Changing a nanobody against a transporter

The target is a transporter, possibly a single domain of it: MNQQPNNPLHGLSLEKILTRLVEHFGWDGLYEQIRINCFSNDPSIKSSLKFLRKTQWARDKVEALYIRTFS

The starting nanobody, numbered sequentially along its chain: QVQLVESGGGLVQAGGSLRLSCAASRRNAILVSIAWFRQAPGKEREFVAKISLLRGGTTYGDSVKGRFTISRDKGKNTVYLQMDSLKPEDTAVYYCAAEAVLLDTPVFEFYIYWGQGTQVTVSS

Predicted starting complex, target first:
Amino acid sequence: MNQQPNNPLHGLSLEKILTRLVEHFGWDGLYEQIRINCFSNDPSIKSSLKFLRKTQWARDKVEALYIRTFS
Amino acid sequence: QVQLVESGGGLVQAGGSLRLSCAASRRNAILVSIAWFRQAPGKEREFVAKISLLRGGTTYGDSVKGRFTISRDKGKNTVYLQMDSLKPEDTAVYYCAAEAVLLDTPVFEFYIYWGQGTQVTVSS
């Protein structure tokens, strides 16, 4: 089967990815898609980025949701 | 759907090296990550290493840090586990596993797919 030769994340920062997801789903909707505490407990872009930058598994889920949602 | 085919297992002397391969194929799916696990007789399955297929980040189990390297083939969904400085304690069946998101389902969920396993035996 094919690789993923066109990376739809190309040129996108994690901040841009998260911002667009929050714009699309809202914080409540984002939490329903990915159940991590920083999306429900006093959520903000700043606090969520802090967690995502140090947490690979969470970052993978956010990026995968972006690809599925907008590609 | 995701299918994983492992190869590269075998018998090697302590201190030696071995390279495992995991060839992944997919249909209507996003491959998110590929990981290696291992299981020795009488022991629980142990995490070995993981690579993100989205951005390339890697994670290693404590027992293999500095000796094993996970990498991917550019432009392909083939992932390698380079195992150096092998010890008898590394003897196990090694499994690759893929985390994926299916494109043709109504819900966003992560699915785990497993390979068949490949035996690595490290002799003294």
């Amino acid at each position: 089967m094919n690789q993923q030769p066109n990376n739809p994340l190309h040129g996108l920062s994690l901040e841009k990815i998260l911002t667009r997801l929050v714009e699309h789903f809202g914080w409540d909707g984002l939490y329903e898609q990915i159940r991590i505490n920083c999306f429900s407990n006093d959520p903000s872009i700043k606090s969520s980025l802090k967690f995502l930058r140090k947490t690979q598994w969470a970052r993978d889920k956010v990026e995968a949701l972006y690809i599925r949602t907008f590609s | 759907q995701v299918q994983l085919v492992e190869s590269g297992g075998g018998l090697v002397q302590a201190g030696g090296s071995l390279r495992l391969s995991c060839a992944a194929s997919r249909r209507n799916a996003i491959l998110v990550s590929i990981a290696w696990f291992r299981q020795a007789p009488g022991k629980e399955r142990e995490f070995v290493a993981k690579i993100s297929l989205l951005r390339g980040g890697t994670t290693y189990g404590d027992s293999v840090k500095g000796r094993f390297t996970i990498s991917r083939d550019k432009g392909k969904n083939t992932v390698y586990l380079q195992m150096d400085s092998l010890k008898p304690e590394d003897t196990a069946v090694y499994y690759c596993a893929a985390e994926a998101v299916l494109l043709d389902t109504p819900v966003f969920e992560f699915y785990i797919y497993w390979g068949q396993g490949t035996q690595v035996t490290v002799s003294s």

All structures and outcomes here are a model's predictions, and none has been measured.

What happens when the binder takes G57V and F108S together? Gly57 in CDR2 only grazes the target's Gln56, while Phe108 in CDR3 rests against the target's Ile34, Ala64, Leu65 and Arg68. The mutant is less likely to bind, by the model, and the starting design remains the current lead. No reliable pose emerges. Removing a large ring from a mostly hydrophobic patch is a plausible cause, though Val57 may contribute.

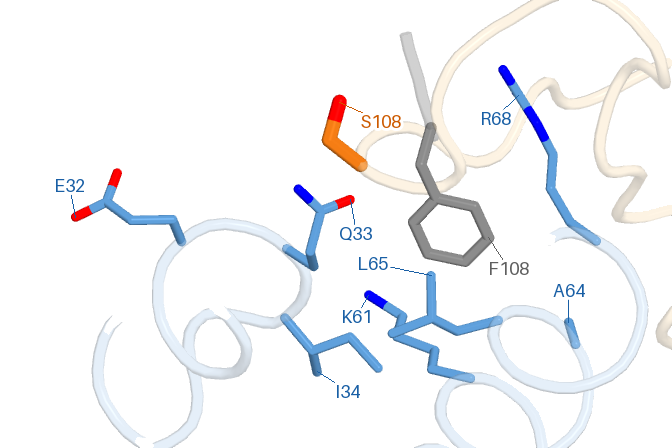
F108S, laid onto the earlier pose near target Ile34, Ala64, Leu65 and Arg68, with the old side chain gray, the new one orange and target residues blue. Here and below, any dashes link polar atoms that lie close in one sampled model; a bond that most other predictions lack is treated as absent in the text.

How does S52R fare, given that the binder's Ser52 in CDR2 hydrogen-bonds to the target's Asp60? It is predicted to stabilize the complex greatly, and the mutant becomes the current lead. Arg52 forms a salt bridge with Asp60 and lies against the target's Gln56. Pairing opposite charges probably helps, as may the surrounding adjustments: the binder's Phe110 now touches Asp60 in place of Val32 and Leu54.

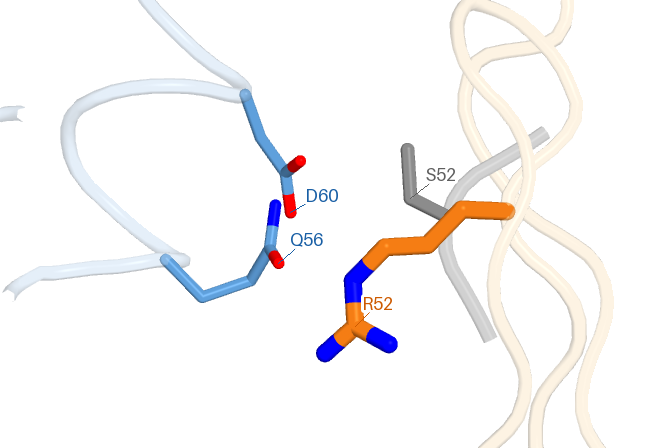
S52R with target Gln56 and Asp60.

What does R52K do to the binder's hold on the target's Asp60 and Gln56? This mutant is inferior by the score, so Arg52 stays. Lysine keeps the salt bridge and hydrogen-bonds to Gln56, while the binder's Leu54 trades the target's Glu63 for Pro8 and Leu9. Charge alone seems insufficient, and arginine's broad, flat tip may fit the site better.

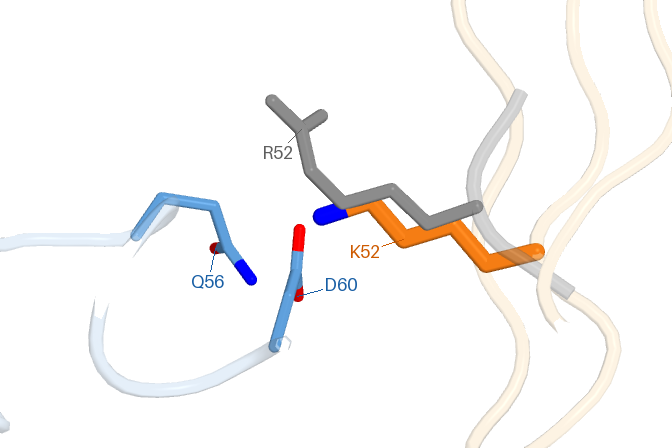
R52K with target Gln56 and Asp60.

What follows from L103Y with F108E in CDR3? The binder's Leu103 touches the target's Arg68, and Phe108 now nestles among the target's Gln33, Ile34, Lys61, Ala64, Leu65 and Arg68. The model finds the mutant far less likely to bind, and both changes are dropped. Again it cannot place the binder with confidence. Burying a carboxylate among hydrophobic groups is probably costly despite the nearby positive charges, but Tyr103 is not tested separately.

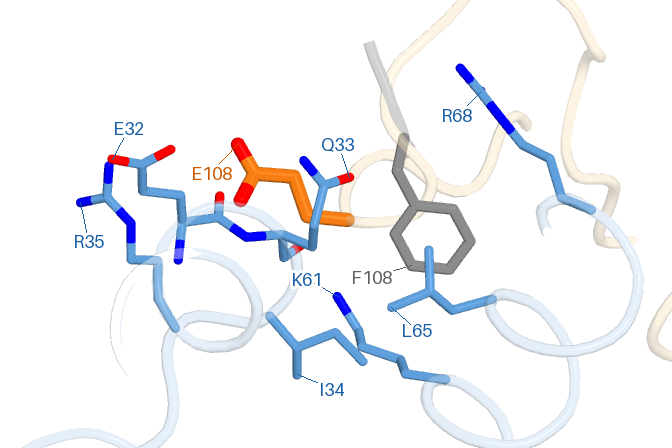
F108E, laid onto the earlier pose near target Ile34, Lys61, Leu65 and Arg68.

How do R52S, L102P and V107R work together? The binder's Arg52 pairs with the target's Asp60, while Leu102 and Val107 hydrogen-bond to the target's Arg68 through their backbones. The trio is predicted to destabilize the complex and is set aside. Both backbone bonds survive, but Ser52 offers Asp60 only a hydrogen bond. The missing salt bridge is the likeliest explanation.

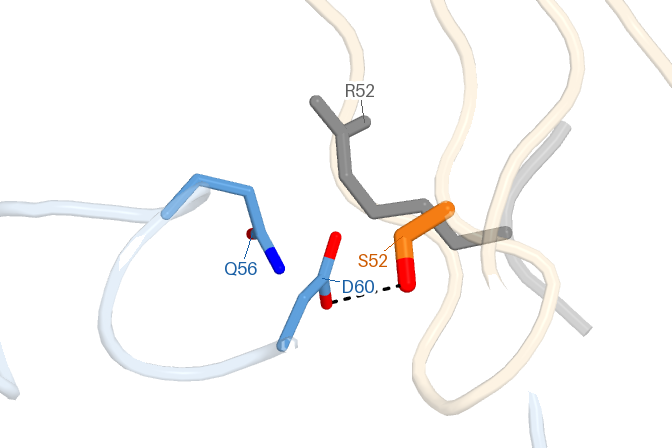
R52S with target Gln56 and Asp60.

What about R26L with L103R? In the current lead, Arg26 in CDR1 has no lasting contact with the target, and Leu103 leans on the target's Arg68. By the score the mutant is superior, and it takes over as the current lead. Leu26 makes no stable contact either, whereas Arg103 hydrogen-bonds to the backbone of the target's Ser71. Its long reach to the chain's end may explain the gain, though the changes arrive together.

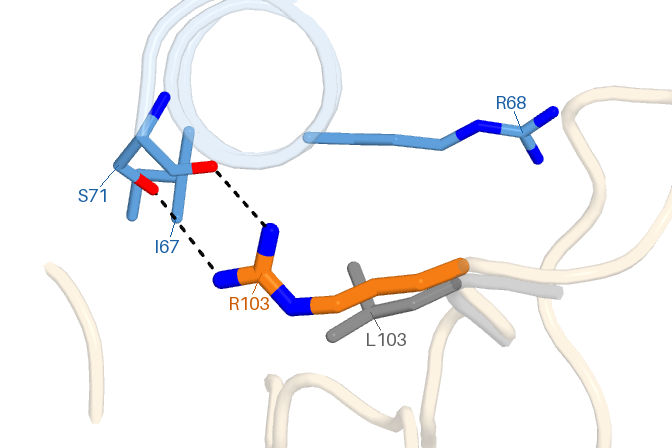
L103R with target Ile67, Arg68 and Ser71.

What comes of R103L plus T105G? The binder's Arg103 bonds to the target's Ser71, and the backbone of Thr105 to the target's Arg68. Binding is less likely, by the model, so the current lead stands. Leu103 returns to Arg68 and the Ser71 bond disappears, while Gly105 keeps its backbone bond. This supports a role for Arg103, although glycine could also loosen the loop.

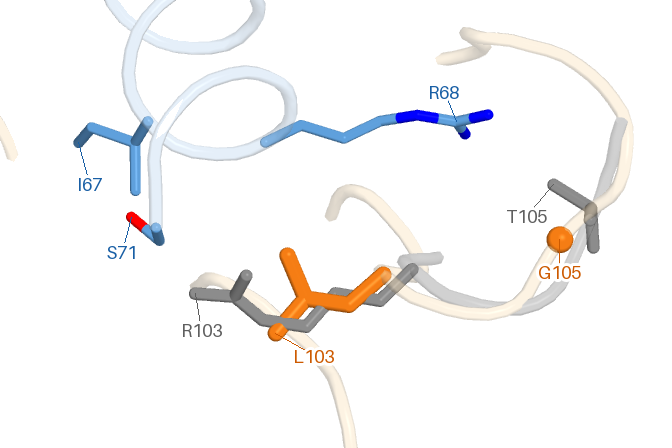
R103L and T105G with target Ile67, Arg68 and Ser71.

Where do L54I, G57P and L102P take the binder? Leu54 in CDR2 touches the target's Glu63, Ala64 and Ile67, Gly57 has no persistent contact, and Leu102 makes its backbone bond to the target's Arg68. Together they are predicted to stabilize the complex, and all three enter the current lead. Ile54 exchanges Glu63 for the target's Leu9, giving it more hydrophobic company. Pro57 just brushes the target's Gln56, and Pro102 keeps the Arg68 bond. Better packing or stiffer loops could be responsible, but no single change can be credited.

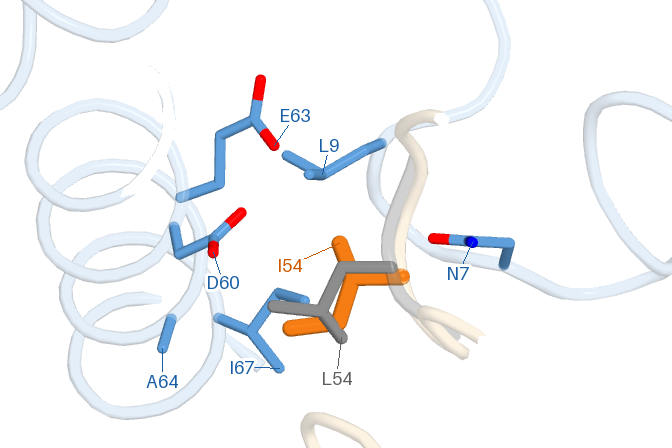
L54I with target Leu9, Glu63, Ala64 and Ile67.

Does I30F matter, where the binder's Ile30 in CDR1 sits against the target's Ile67 and Arg68? The mutant is about level by the score, and Ile30 is kept. Phe30 retains both contacts and also reaches the target's Ala64. The site apparently accepts either hydrophobic side chain without rewarding extra bulk.

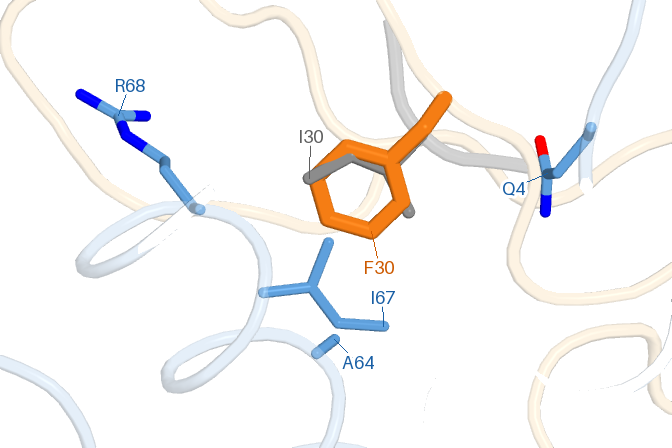
I30F with target Ala64, Ile67 and Arg68.

What is the effect of L53P with P102G? The binder's Leu53 in CDR2 has no regular target partner, and Pro102 bonds through its backbone to the target's Arg68. The pair is predicted to destabilize the complex severely and is discarded. Pro53 skims the target's Gln4, Gly102 loses the Arg68 bond, and the neighboring Arg103 lets go of the target's Ser71. Glycine may leave CDR3 too flexible, or proline may distort CDR2.

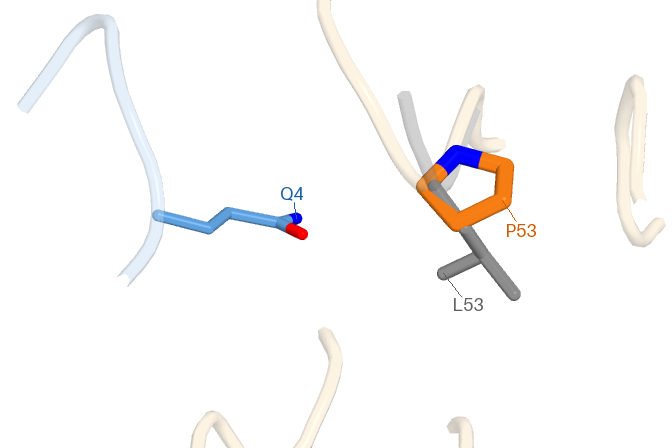
L53P with target Gln4.

How does the binder respond to F110W, when Phe110 in CDR3 covers the target's Asp60, Lys61 and Ala64? The model rates the mutant less likely to bind, so Phe110 stays. Trp110 keeps Asp60 and Lys61 but misses Ala64. New hydrogen bonds form elsewhere in CDR3, yet Arg103 loses one to the target's Ser71. The larger ring seems to fit less well and shift the loop.

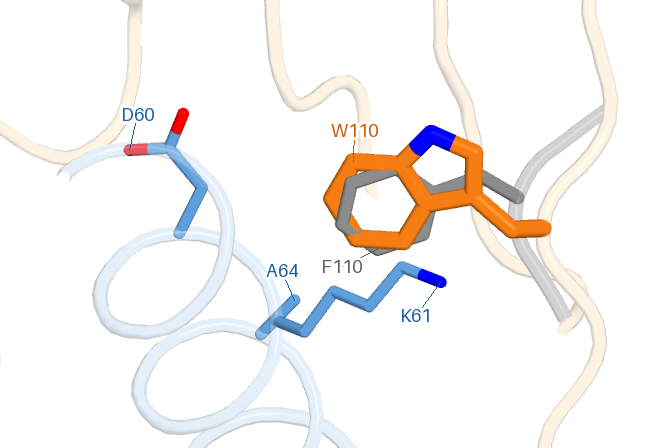
F110W with target Asp60, Lys61 and Ala64.

What does L53I do at a binder position with no sustained target contact? The complex is predicted to be about as stable as before, and the current lead keeps Leu53. Ile53 likewise has no lasting partner, so exchanging these similar side chains probably alters little.

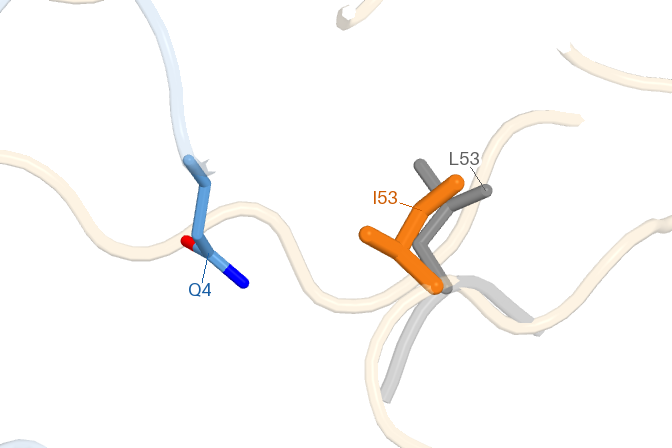
L53I with target Gln4.

What happens with R52S alone, where the current lead's Arg52 still engages the target's Gln56 and Asp60? The result is far inferior by the score, and arginine is retained. Ser52 now holds no stable contact, and the binder's Ile54 slips off the target's Leu9. This isolates the value of Arg52 and suggests that it also helps seat the rest of CDR2.

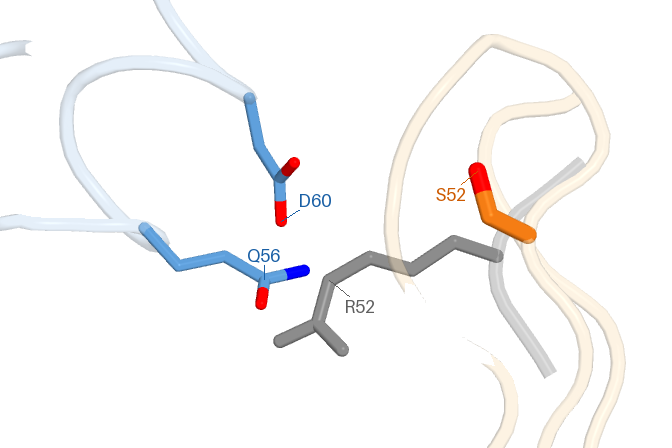
R52S with target Gln56 and Asp60.

How does F110T fare at the binder's contact with the target's Asp60, Lys61 and Ala64? It is predicted to destabilize the complex and is not carried forward. Thr110 maintains none of those contacts. With threonine apparently too short and tryptophan too bulky, phenylalanine looks well sized for this surface.

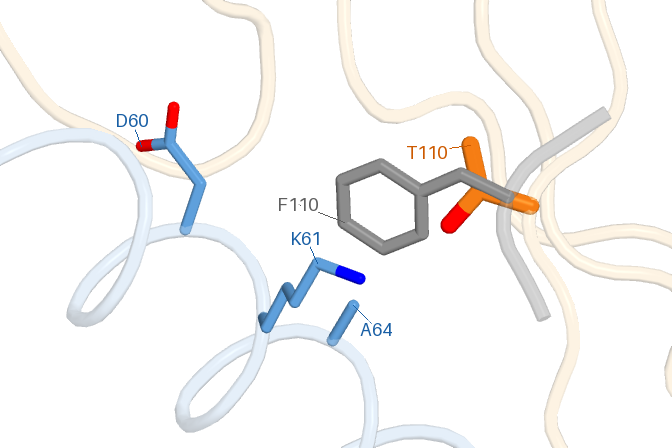
F110T with target Asp60, Lys61 and Ala64.

What results from R52Q, R55Y and P57H in CDR2? The binder's Arg52 pairs with the target's Asp60. Arg55 forms a salt bridge with the target's Glu63 and bonds to the backbone of its Leu12, while Pro57 grazes its Gln56. This mutant is much less likely to bind, by the model, leaving the current lead in place. Gln52 hydrogen-bonds to Asp60, Tyr55 lies against Glu63 and the target's Leu9, and His57 remains marginal. Both salt bridges and the Leu12 bond are gone, which probably explains much of the decline, though each change's share is unknown.

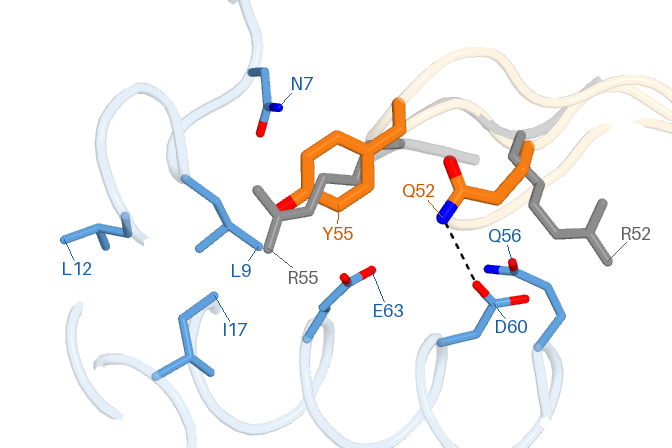
R55Y and R52Q with target Leu9, Leu12, Gln56, Asp60 and Glu63.

How do V32L, P102A and R103K combine? The binder's Val32 in CDR1 hardly reaches the target's Ala64, Pro102 bonds to the target's Arg68, and Arg103 hydrogen-bonds to the target's Ser71. By the score the mutant is far inferior, and none of the changes is kept. Leu32 settles against Ala64 and Ala102 preserves the backbone bond, but Lys103 loses Ser71. The binder's Ile54, Phe108 and Phe110 also shed contacts. Lysine may be a poor substitute for arginine, or Leu32 may crowd its neighbors; the causes cannot be separated.

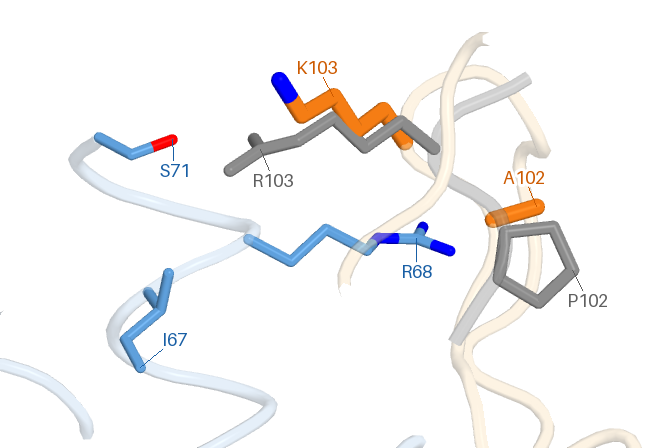
R103K and P102A with target Ile67, Arg68 and Ser71.

The best design carries R26L, S52R, L54I, G57P, L102P and L103R. It has a confidently predicted interface and is far more likely to bind than the starting nanobody, by the model.

Its sequence is: QVQLVESGGGLVQAGGSLRLSCAASLRNAILVSIAWFRQAPGKEREFVAKIRLIRGPTTYGDSVKGRFTISRDKGKNTVYLQMDSLKPEDTAVYYCAAEAVPRDTPVFEFYIYWGQGTQVTVSS

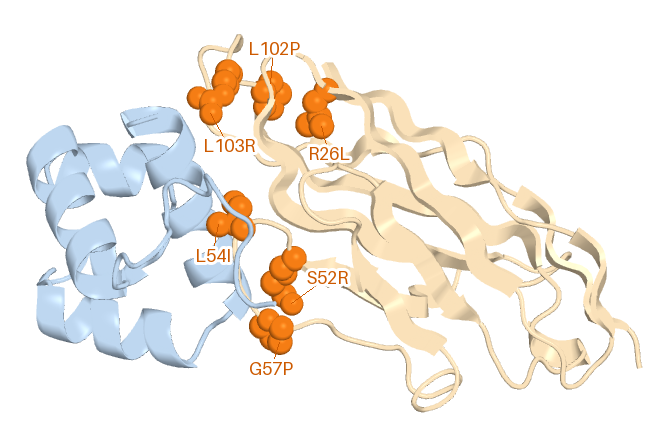
The final complex, with the target pale blue, the binder pale orange and side chains that differ from the start as orange spheres.

For this target, the predictions most clearly favor arginine at binder position 52, facing the target's Asp60, where lysine and serine both fall short. They also favor phenylalanine at 110, against the target's Asp60, Lys61 and Ala64, over a larger or smaller residue. Evidence from combined changes supports the binder's Phe108 on the target's Ile34, Ala64 and Leu65, Arg55 beside the target's Glu63, and Arg103 reaching the target's Ser71.

The favored design also places hydrophobic side chains at binder positions 30 and 54 against the target's Ile67, and holds the target's Arg68 through the backbone at 102, 105 and 107. By the model, it is best to avoid removing the interface arginines or putting a small polar or acidic residue at 108. Proline at 53 together with glycine at 102 is also disfavored.